User: How does this nanobody sit on its target, a UbiC transcription regulator-associated domain-containing protein from Devosia?

Target: MPSFKIIDLRSGIIEPEVHTEARSPEMAAEQALGLKLVRAGNPRNLVCRVYWQEATNTNMVRLYSKSEHPR

Starting nanobody: QVQLVETGGGLVQAGGSLRLSCAASGNTRNIYVMGWYRQAPGKQRELVAAIYAANITVYADSVQGRFTISRDNAKNAVYLQMNSLTPEDTAVYFCNAKQYDPYNPVRVYNYWGQGTQVTVSS

The two are predicted to dock like this:
């Protein structure tokens, strides 16, 4: 499984980098932080950045807390 | 509010071991990280070890291989087993817990214990 680095952006304290193996960056972040996150959202809902390597490339995604949908 | 109570500190000779315990009480839902920080006189507080969701652990380089963090979710408790202690490990050890707001998860709260003294003599 790929290895991911999760940087939690929510704390006012500099957080340690968290590393885990998962099938996707979303799963890696859920394993580390205990909540489900999505790739698209309002900037005010930004939770973390997730980094991983593929060959010569460093990839990054931003993950957001899920929005409540109107009923 | 979350309250954290540390136990297990004390005086030990170099090469010895101690086990620290931290119990969380109050509204403990959505705690996603628990861990230990330490502060020696004249130094900044530094991370020692943390345990994240799914039991992912992080250690400071200076304690890697000597210290082990673990958690008992049923007791809302975290433990630090400290082996092969040296005088450089002498510090006040603080328990920390981070909690997110389930209705606005970008909002997080940090909680700190009162600290427990660990003193390692030559």
């Amino acid at each position: 499984m790929p290895s991911f680095k999760i940087i939690d952006l929510r704390s006012g304290i500099i957080e340690p980098e968290v590393h885990t193996e998962a099938r996707s960056p979303e799963m890696a972040a859920e394993q580390a932080l205990g909540l489900k996150l999505v790739r698209a959202g309002n900037p005010r809902n930004l939770v973390c950045r997730v980094y991983w390597q593929e060959a010569t490339n460093t990839n990054m995604v931003r993950l957001y807390s899920k929005s409540e949908h109107p009923r | 509010q979350v309250q954290l109570v540390e136990t297990g500190g004390g005086l030990v000779q170099a090469g010895g071991s101690l086990r620290l315990s931290c119990a969380a009480s109050g509204n403990t839902r959505n705690i996603y990280v628990m861990g230990w920080y330490r502060q020696a006189p004249g130094k900044q507080r530094e991370l020692v070890a943390a345990i994240y969701a799914a039991n992912i652990t992080v250690y400071a380089d200076s304690v890697q291989g000597r210290f082990t963090i673990s958690r008992d979710n049923a007791k809302n408790a975290v433990y630090l087993q400290m082996n092969s202690l040296t005088p450089e490990d002498t510090a006040v050890y603080f328990c920390n817990a981070k909690q997110y707001d389930p209705y606005n998860p970008v909002r997080v709260y940090n909680y700190w214990g009162q600290g427990t003294q660990v003193t390692v003599s030559s």

Model: All structures and effects here are computed, with outcomes drawn from interface scores rather than experiments. Numbering is sequential along each chain, not by an antibody scheme.

In the binder's CDR1, Tyr32 hydrogen-bonds to target Asp8 and Arg10 and rests against Leu33. In CDR2, Tyr52 and Ile56 cover a largely nonpolar patch around target Val18 and Ala32, while binder Ala53 and Ala54 form backbone hydrogen bonds with a target helix. CDR3 reaches target Arg10, Leu35, Asn45 and Ser65. This design is the initial reference.

User: What does Y52D do?

Model: Y52D is predicted to impair binding severely. Binder Tyr52 lies against target Val18, Ala32 and Leu33, and with aspartate the candidate cannot be placed reliably. A short, charged side chain is probably costly to bury there.

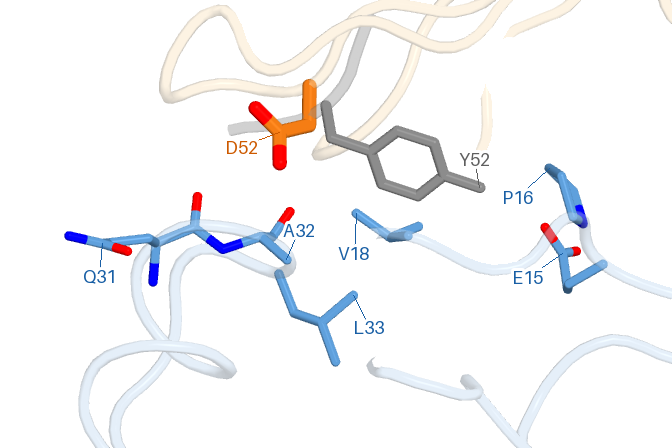
Y52D is overlaid on the reference pose near target Val18, Ala32 and Leu33, with the old side chain gray, the new one orange and target residues blue. Only one of the repeated predictions is pictured each time, with dashes for its possible hydrogen bonds; some don't hold up in repeat predictions, and the text doesn't count them.

User: And V58K?

Model: V58K is predicted to improve binding and becomes the reference. In CDR2, valine touched target Pro16 and Val18. Lysine instead forms a salt bridge with target Glu15 and hydrogen-bonds to the backbone of Glu15 and Glu17. Its long, positive side chain appears to suit this acidic stretch.

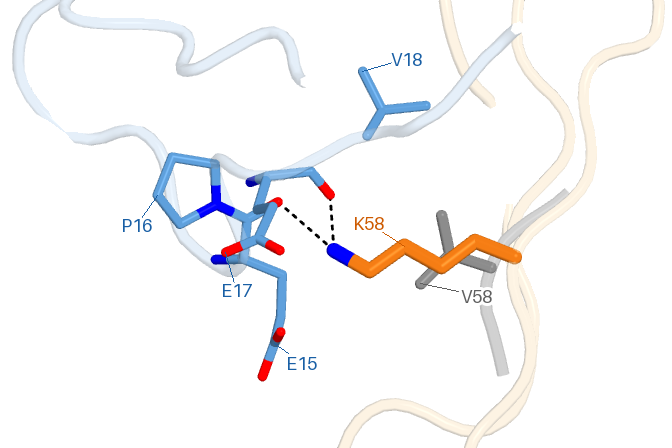
V58K is shown beside target Glu15, Pro16, Glu17 and Val18.

User: How does V106I fare?

Model: V106I leaves the score about level and is not kept. Either side chain at this CDR3 position leans on target Asn45. New backbone hydrogen bonds to target Ser11 may be offset by those lost to Arg10, Gln31 and Ala32.

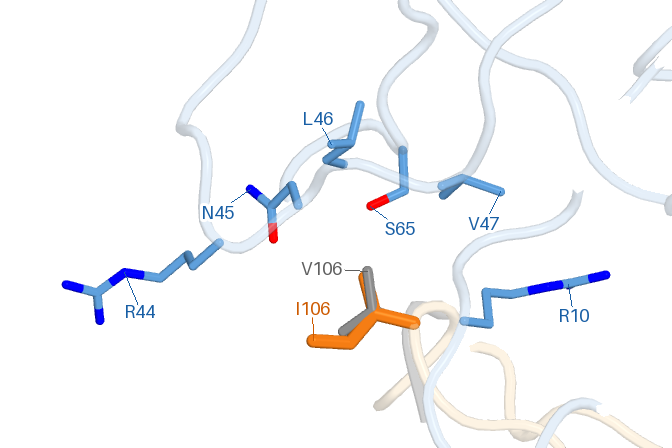
V106I appears with target Arg10, Asn45 and Ser65.

User: What about I56L+Y103F+P105S?

Model: I56L+Y103F+P105S is far inferior by the score. In CDR2, Leu56 trades contact with target Gln31 for Val18. In CDR3, Phe103 meets target Arg71, where tyrosine only grazed the target's tail, and Ser105 keeps the backbone bond to target Arg10 but loses Ser65. Removing proline may loosen the loop, though no swap can be blamed individually.

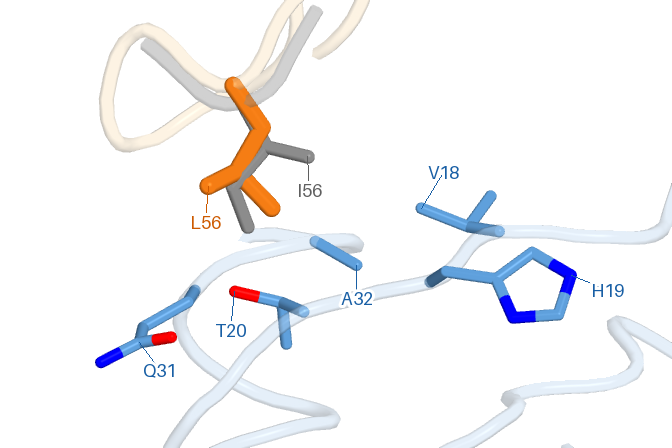
I56L is shown near target Val18, Thr20, Gln31 and Ala32.

User: And I56Q+P102Y+Y103H?

Model: I56Q+P102Y+Y103H is predicted to diminish binding sharply. Binder Gln56 hydrogen-bonds to target Thr20 and Gln31 but gives up isoleucine's contact with Ala32. Binder Tyr102 bonds to target His69, where proline had no lasting partner, and binder His103 only skims the tail. The new polar contacts may not repay the lost nonpolar packing, but the swaps' effects cannot be separated.

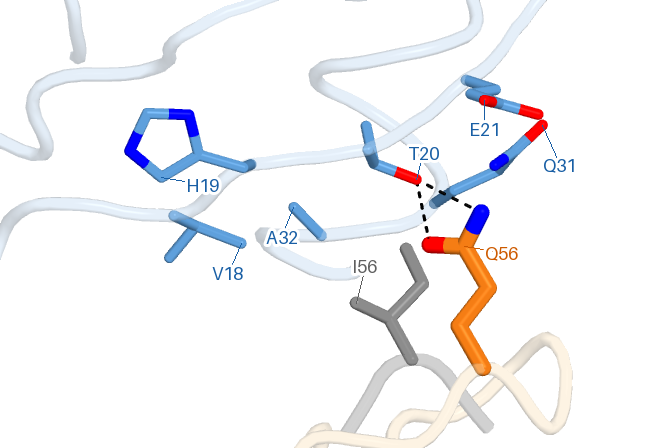
I56Q appears beside target Thr20, Gln31 and Ala32.

User: What happens with N104Q?

Model: With N104Q, predicted binding is about unchanged, so the reference stays. This CDR3 residue goes from resting on target His69 to brushing Glu68, suggesting that the original contact contributes little.

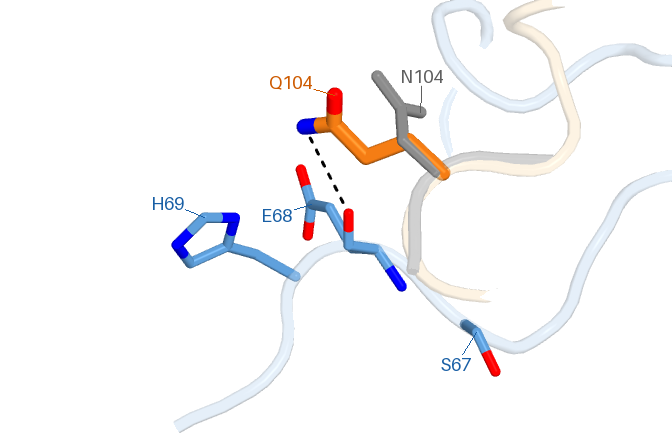
N104Q is drawn with target Ser67, Glu68 and His69.

User: How about Y52W?

Model: Y52W roughly ties with the reference by the score and is not adopted. Like tyrosine, tryptophan covers target Val18 and Ala32, so another aromatic ring seems tolerated. It adds a hydrogen bond to the target's Ala32 backbone, while binder Ala53 loses its own.

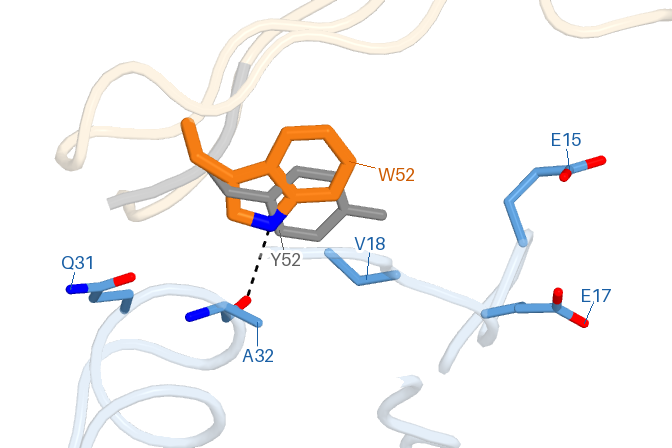
Y52W is shown next to target Val18 and Ala32.

User: What does N30G do?

Model: N30G is predicted to boost binding and is carried forward. Neither residue at this CDR1 position holds a target contact, so direct interactions do not explain the gain. Glycine permits backbone angles that may let the binder settle differently: binder Lys98 now meets target Ile14, and binder Val106 and Arg107 engage target Ser11.

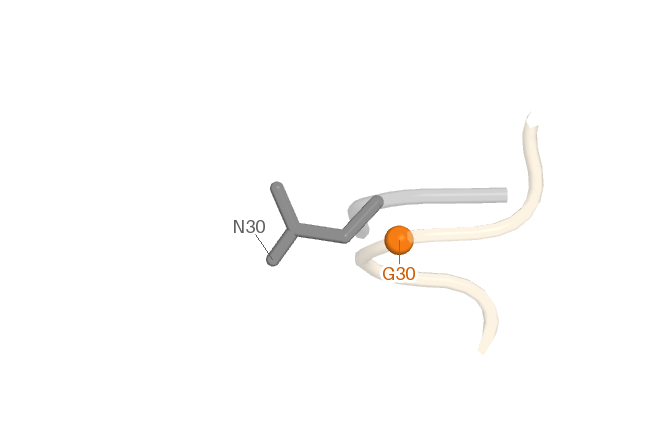
N30G is shown with no target residue close enough to draw.

User: And I56Q+P105W+R107T?

Model: By the score, I56Q+P105W+R107T is greatly inferior. In the reference, binder Ile56 covers target Thr20, Gln31 and Ala32, binder Pro105 touches target Leu35, and binder Arg107 lies on target Ser11. The candidate has no dependable pose, so the cause is unclear, although both candidates carrying I56Q have fared badly.

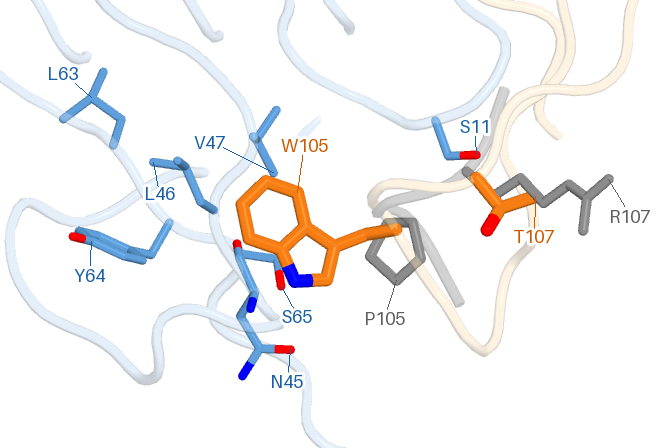
P105W and R107T are overlaid on the reference pose near target Ser11, Asn45 and Ser65.

User: What about A53P+Y100Q+V106Q?

Model: A53P+Y100Q+V106Q is superior by the score and becomes the reference. Binder Pro53, which has no backbone NH, replaces alanine's hydrogen bond to target Ala32 with packing against Ala32, Leu33 and Gly34. In CDR3, Gln100 stays on target Leu35 and exchanges tyrosine's bond to the Gly34 backbone for bonds to Arg10 and the Leu33 backbone. Binder Gln106 gives up valine's backbone bond to target Ser11 but bonds to Ser65 and the Asn45 backbone. Glutamine's amide can both donate and accept hydrogen bonds, which plausibly suits these partners, but the credit belongs to the whole set.

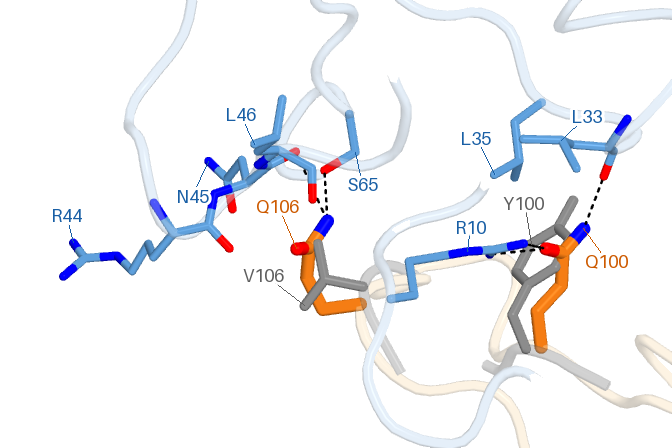
V106Q and Y100Q appear with target Arg10, Leu33, Leu35, Asn45 and Ser65.

User: How does Y32R+P53L+Y103F fare?

Model: Y32R+P53L+Y103F is predicted to impair binding heavily, and no trustworthy pose emerges. Binder Tyr32 bonded to target Arg10, so arginine there might bring like charges together. Leucine might also crowd the helix end where binder Pro53 sat, whereas binder Tyr103 had hardly any contact to lose.

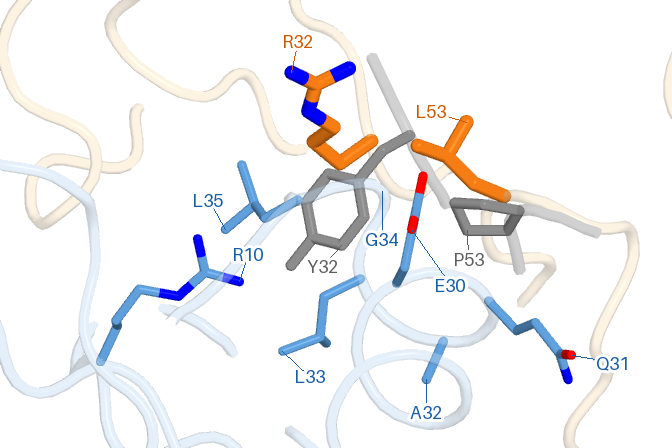
P53L and Y32R are shown near target Arg10, Ala32, Leu33 and Gly34.

User: And Y32L+A54S+Q100Y?

Model: Y32L+A54S+Q100Y comes out far inferior by the score. Binder Leu32 loses the hydrogen bond to target Arg10 and only grazes Leu33. Binder Tyr100 loses glutamine's bonds to those same residues, while binder Ser54 touches target Gln31 as alanine did. The combined losses around target Arg10 and Leu33 are a likely cause.

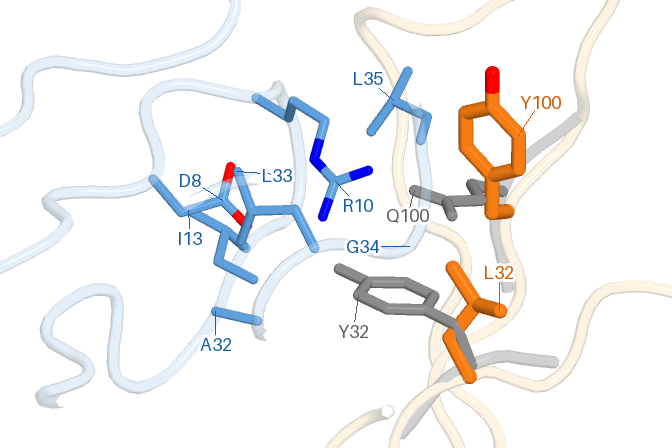
Q100Y and Y32L are drawn with target Arg10, Leu33 and Leu35.

User: What does Y52R do?

Model: Y52R is predicted to diminish binding. Arginine keeps tyrosine's contact with target Val18 and adds a bond to the Ala32 backbone, but binder Pro53 slips off target Ala32 and Leu33, and binder Lys58 loses its bond to target Glu17. Arginine's long stem may partly replace the ring, though charge again seems unwelcome here.

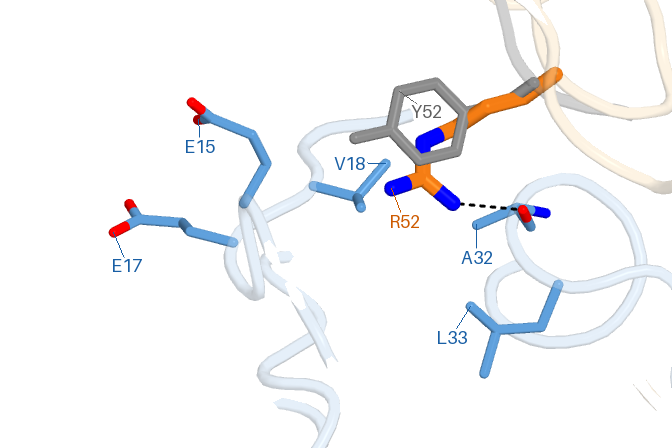
Y52R appears beside target Glu17, Val18, Ala32 and Leu33.

User: How about Y32V?

Model: Y32V is predicted to impair binding greatly, leaving the binder's placement uncertain. Valine lacks tyrosine's reach and hydroxyl, so it probably cannot both bond to target Arg10 and cover Leu33. This single swap isolates the importance of binder Tyr32.

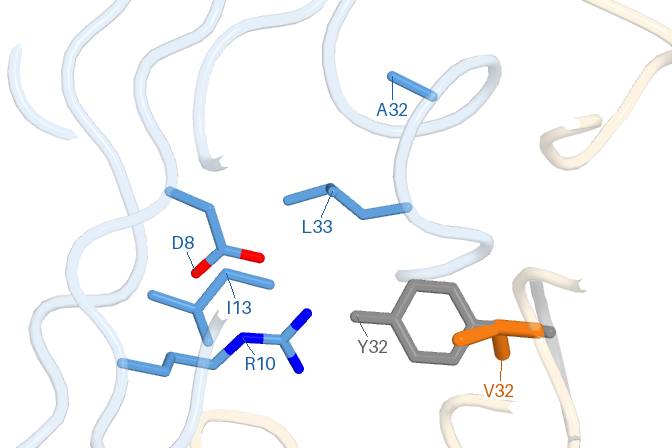
Y32V is overlaid on the reference pose near target Asp8, Arg10 and Leu33.

User: What happens with Y103D?

Model: Y103D makes little difference to the score and is not kept. Both residues merely brush target Glu68, perhaps too loosely for the added negative charge to matter.

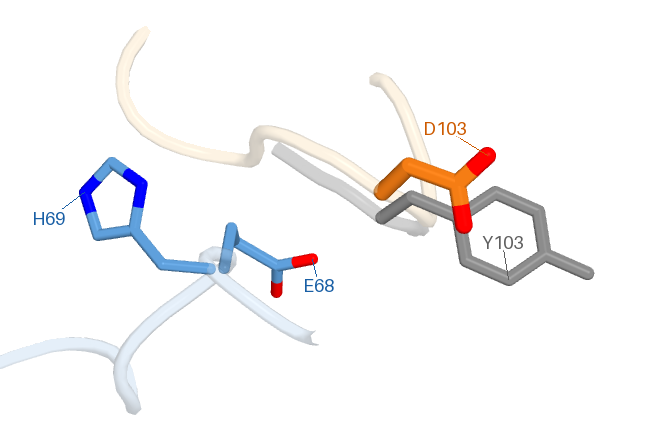
Y103D is shown with target Glu68 and His69.

User: And P102E?

Model: Predicted binding holds about steady with P102E, so the reference stands. Neither proline nor glutamate keeps a target contact, suggesting that this CDR3 position faces solvent.

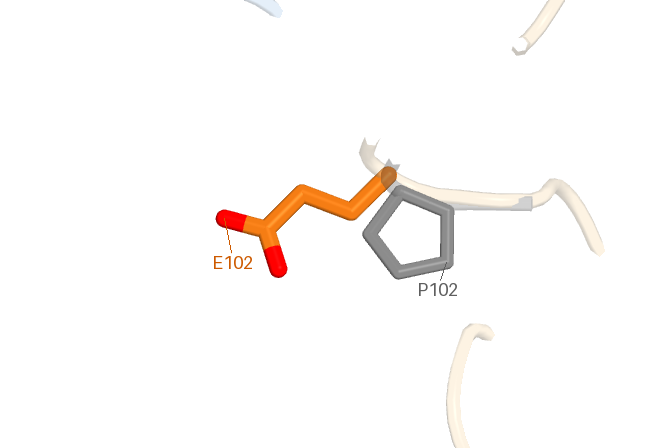
P102E appears with no target residue near enough to draw.

User: What about Y103F?

Model: Y103F is essentially neutral by the score and is not adopted. Removing the hydroxyl costs only a faint contact with target Glu68, which suggests that this swap was not the main problem in the earlier combinations.

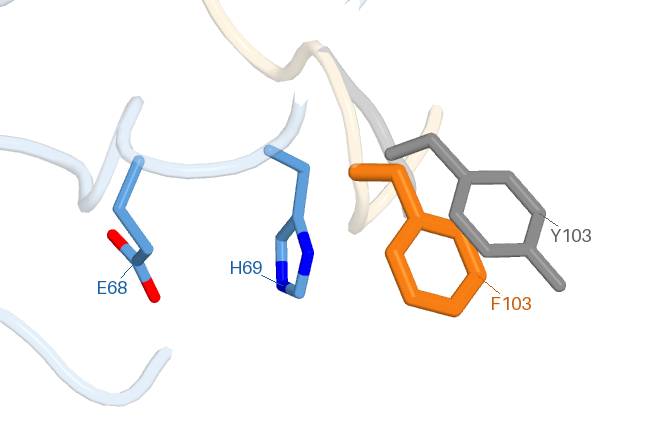
Y103F is drawn near target Glu68 and His69.

User: Which design is best overall?

Model: The design carrying N30G+A53P+V58K+Y100Q+V106Q is far superior to the start by the score, and its interface is predicted with confidence.

Its sequence is: QVQLVETGGGLVQAGGSLRLSCAASGNTRGIYVMGWYRQAPGKQRELVAAIYPANITKYADSVQGRFTISRDNAKNAVYLQMNSLTPEDTAVYFCNAKQQDPYNPQRVYNYWGQGTQVTVSS

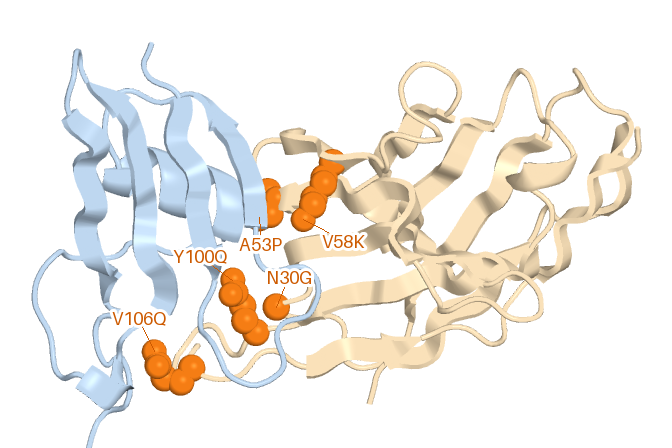
The final complex has the target in pale blue and the binder in pale orange, with side chains that differ from the start as orange spheres.

User: What does this target want from a binder?

Model: The predictions favor tyrosine at binder position 32, spanning target Arg10 and Leu33, an aromatic ring at binder position 52 over target Val18, and lysine at binder position 58 beside target Glu15. They also favor binder Gly30 and, as a set, Pro53 against the target helix with Gln100 and Gln106 supplying hydrogen bonds. Binder Ile56 and Pro105 seem worth keeping, though they were only changed in combinations.

The predictions argue against charge at binder position 52 and against trading Tyr32 for a smaller aliphatic residue. Single swaps at binder positions 102 to 104, near the target's tail, appear tolerated but offer little.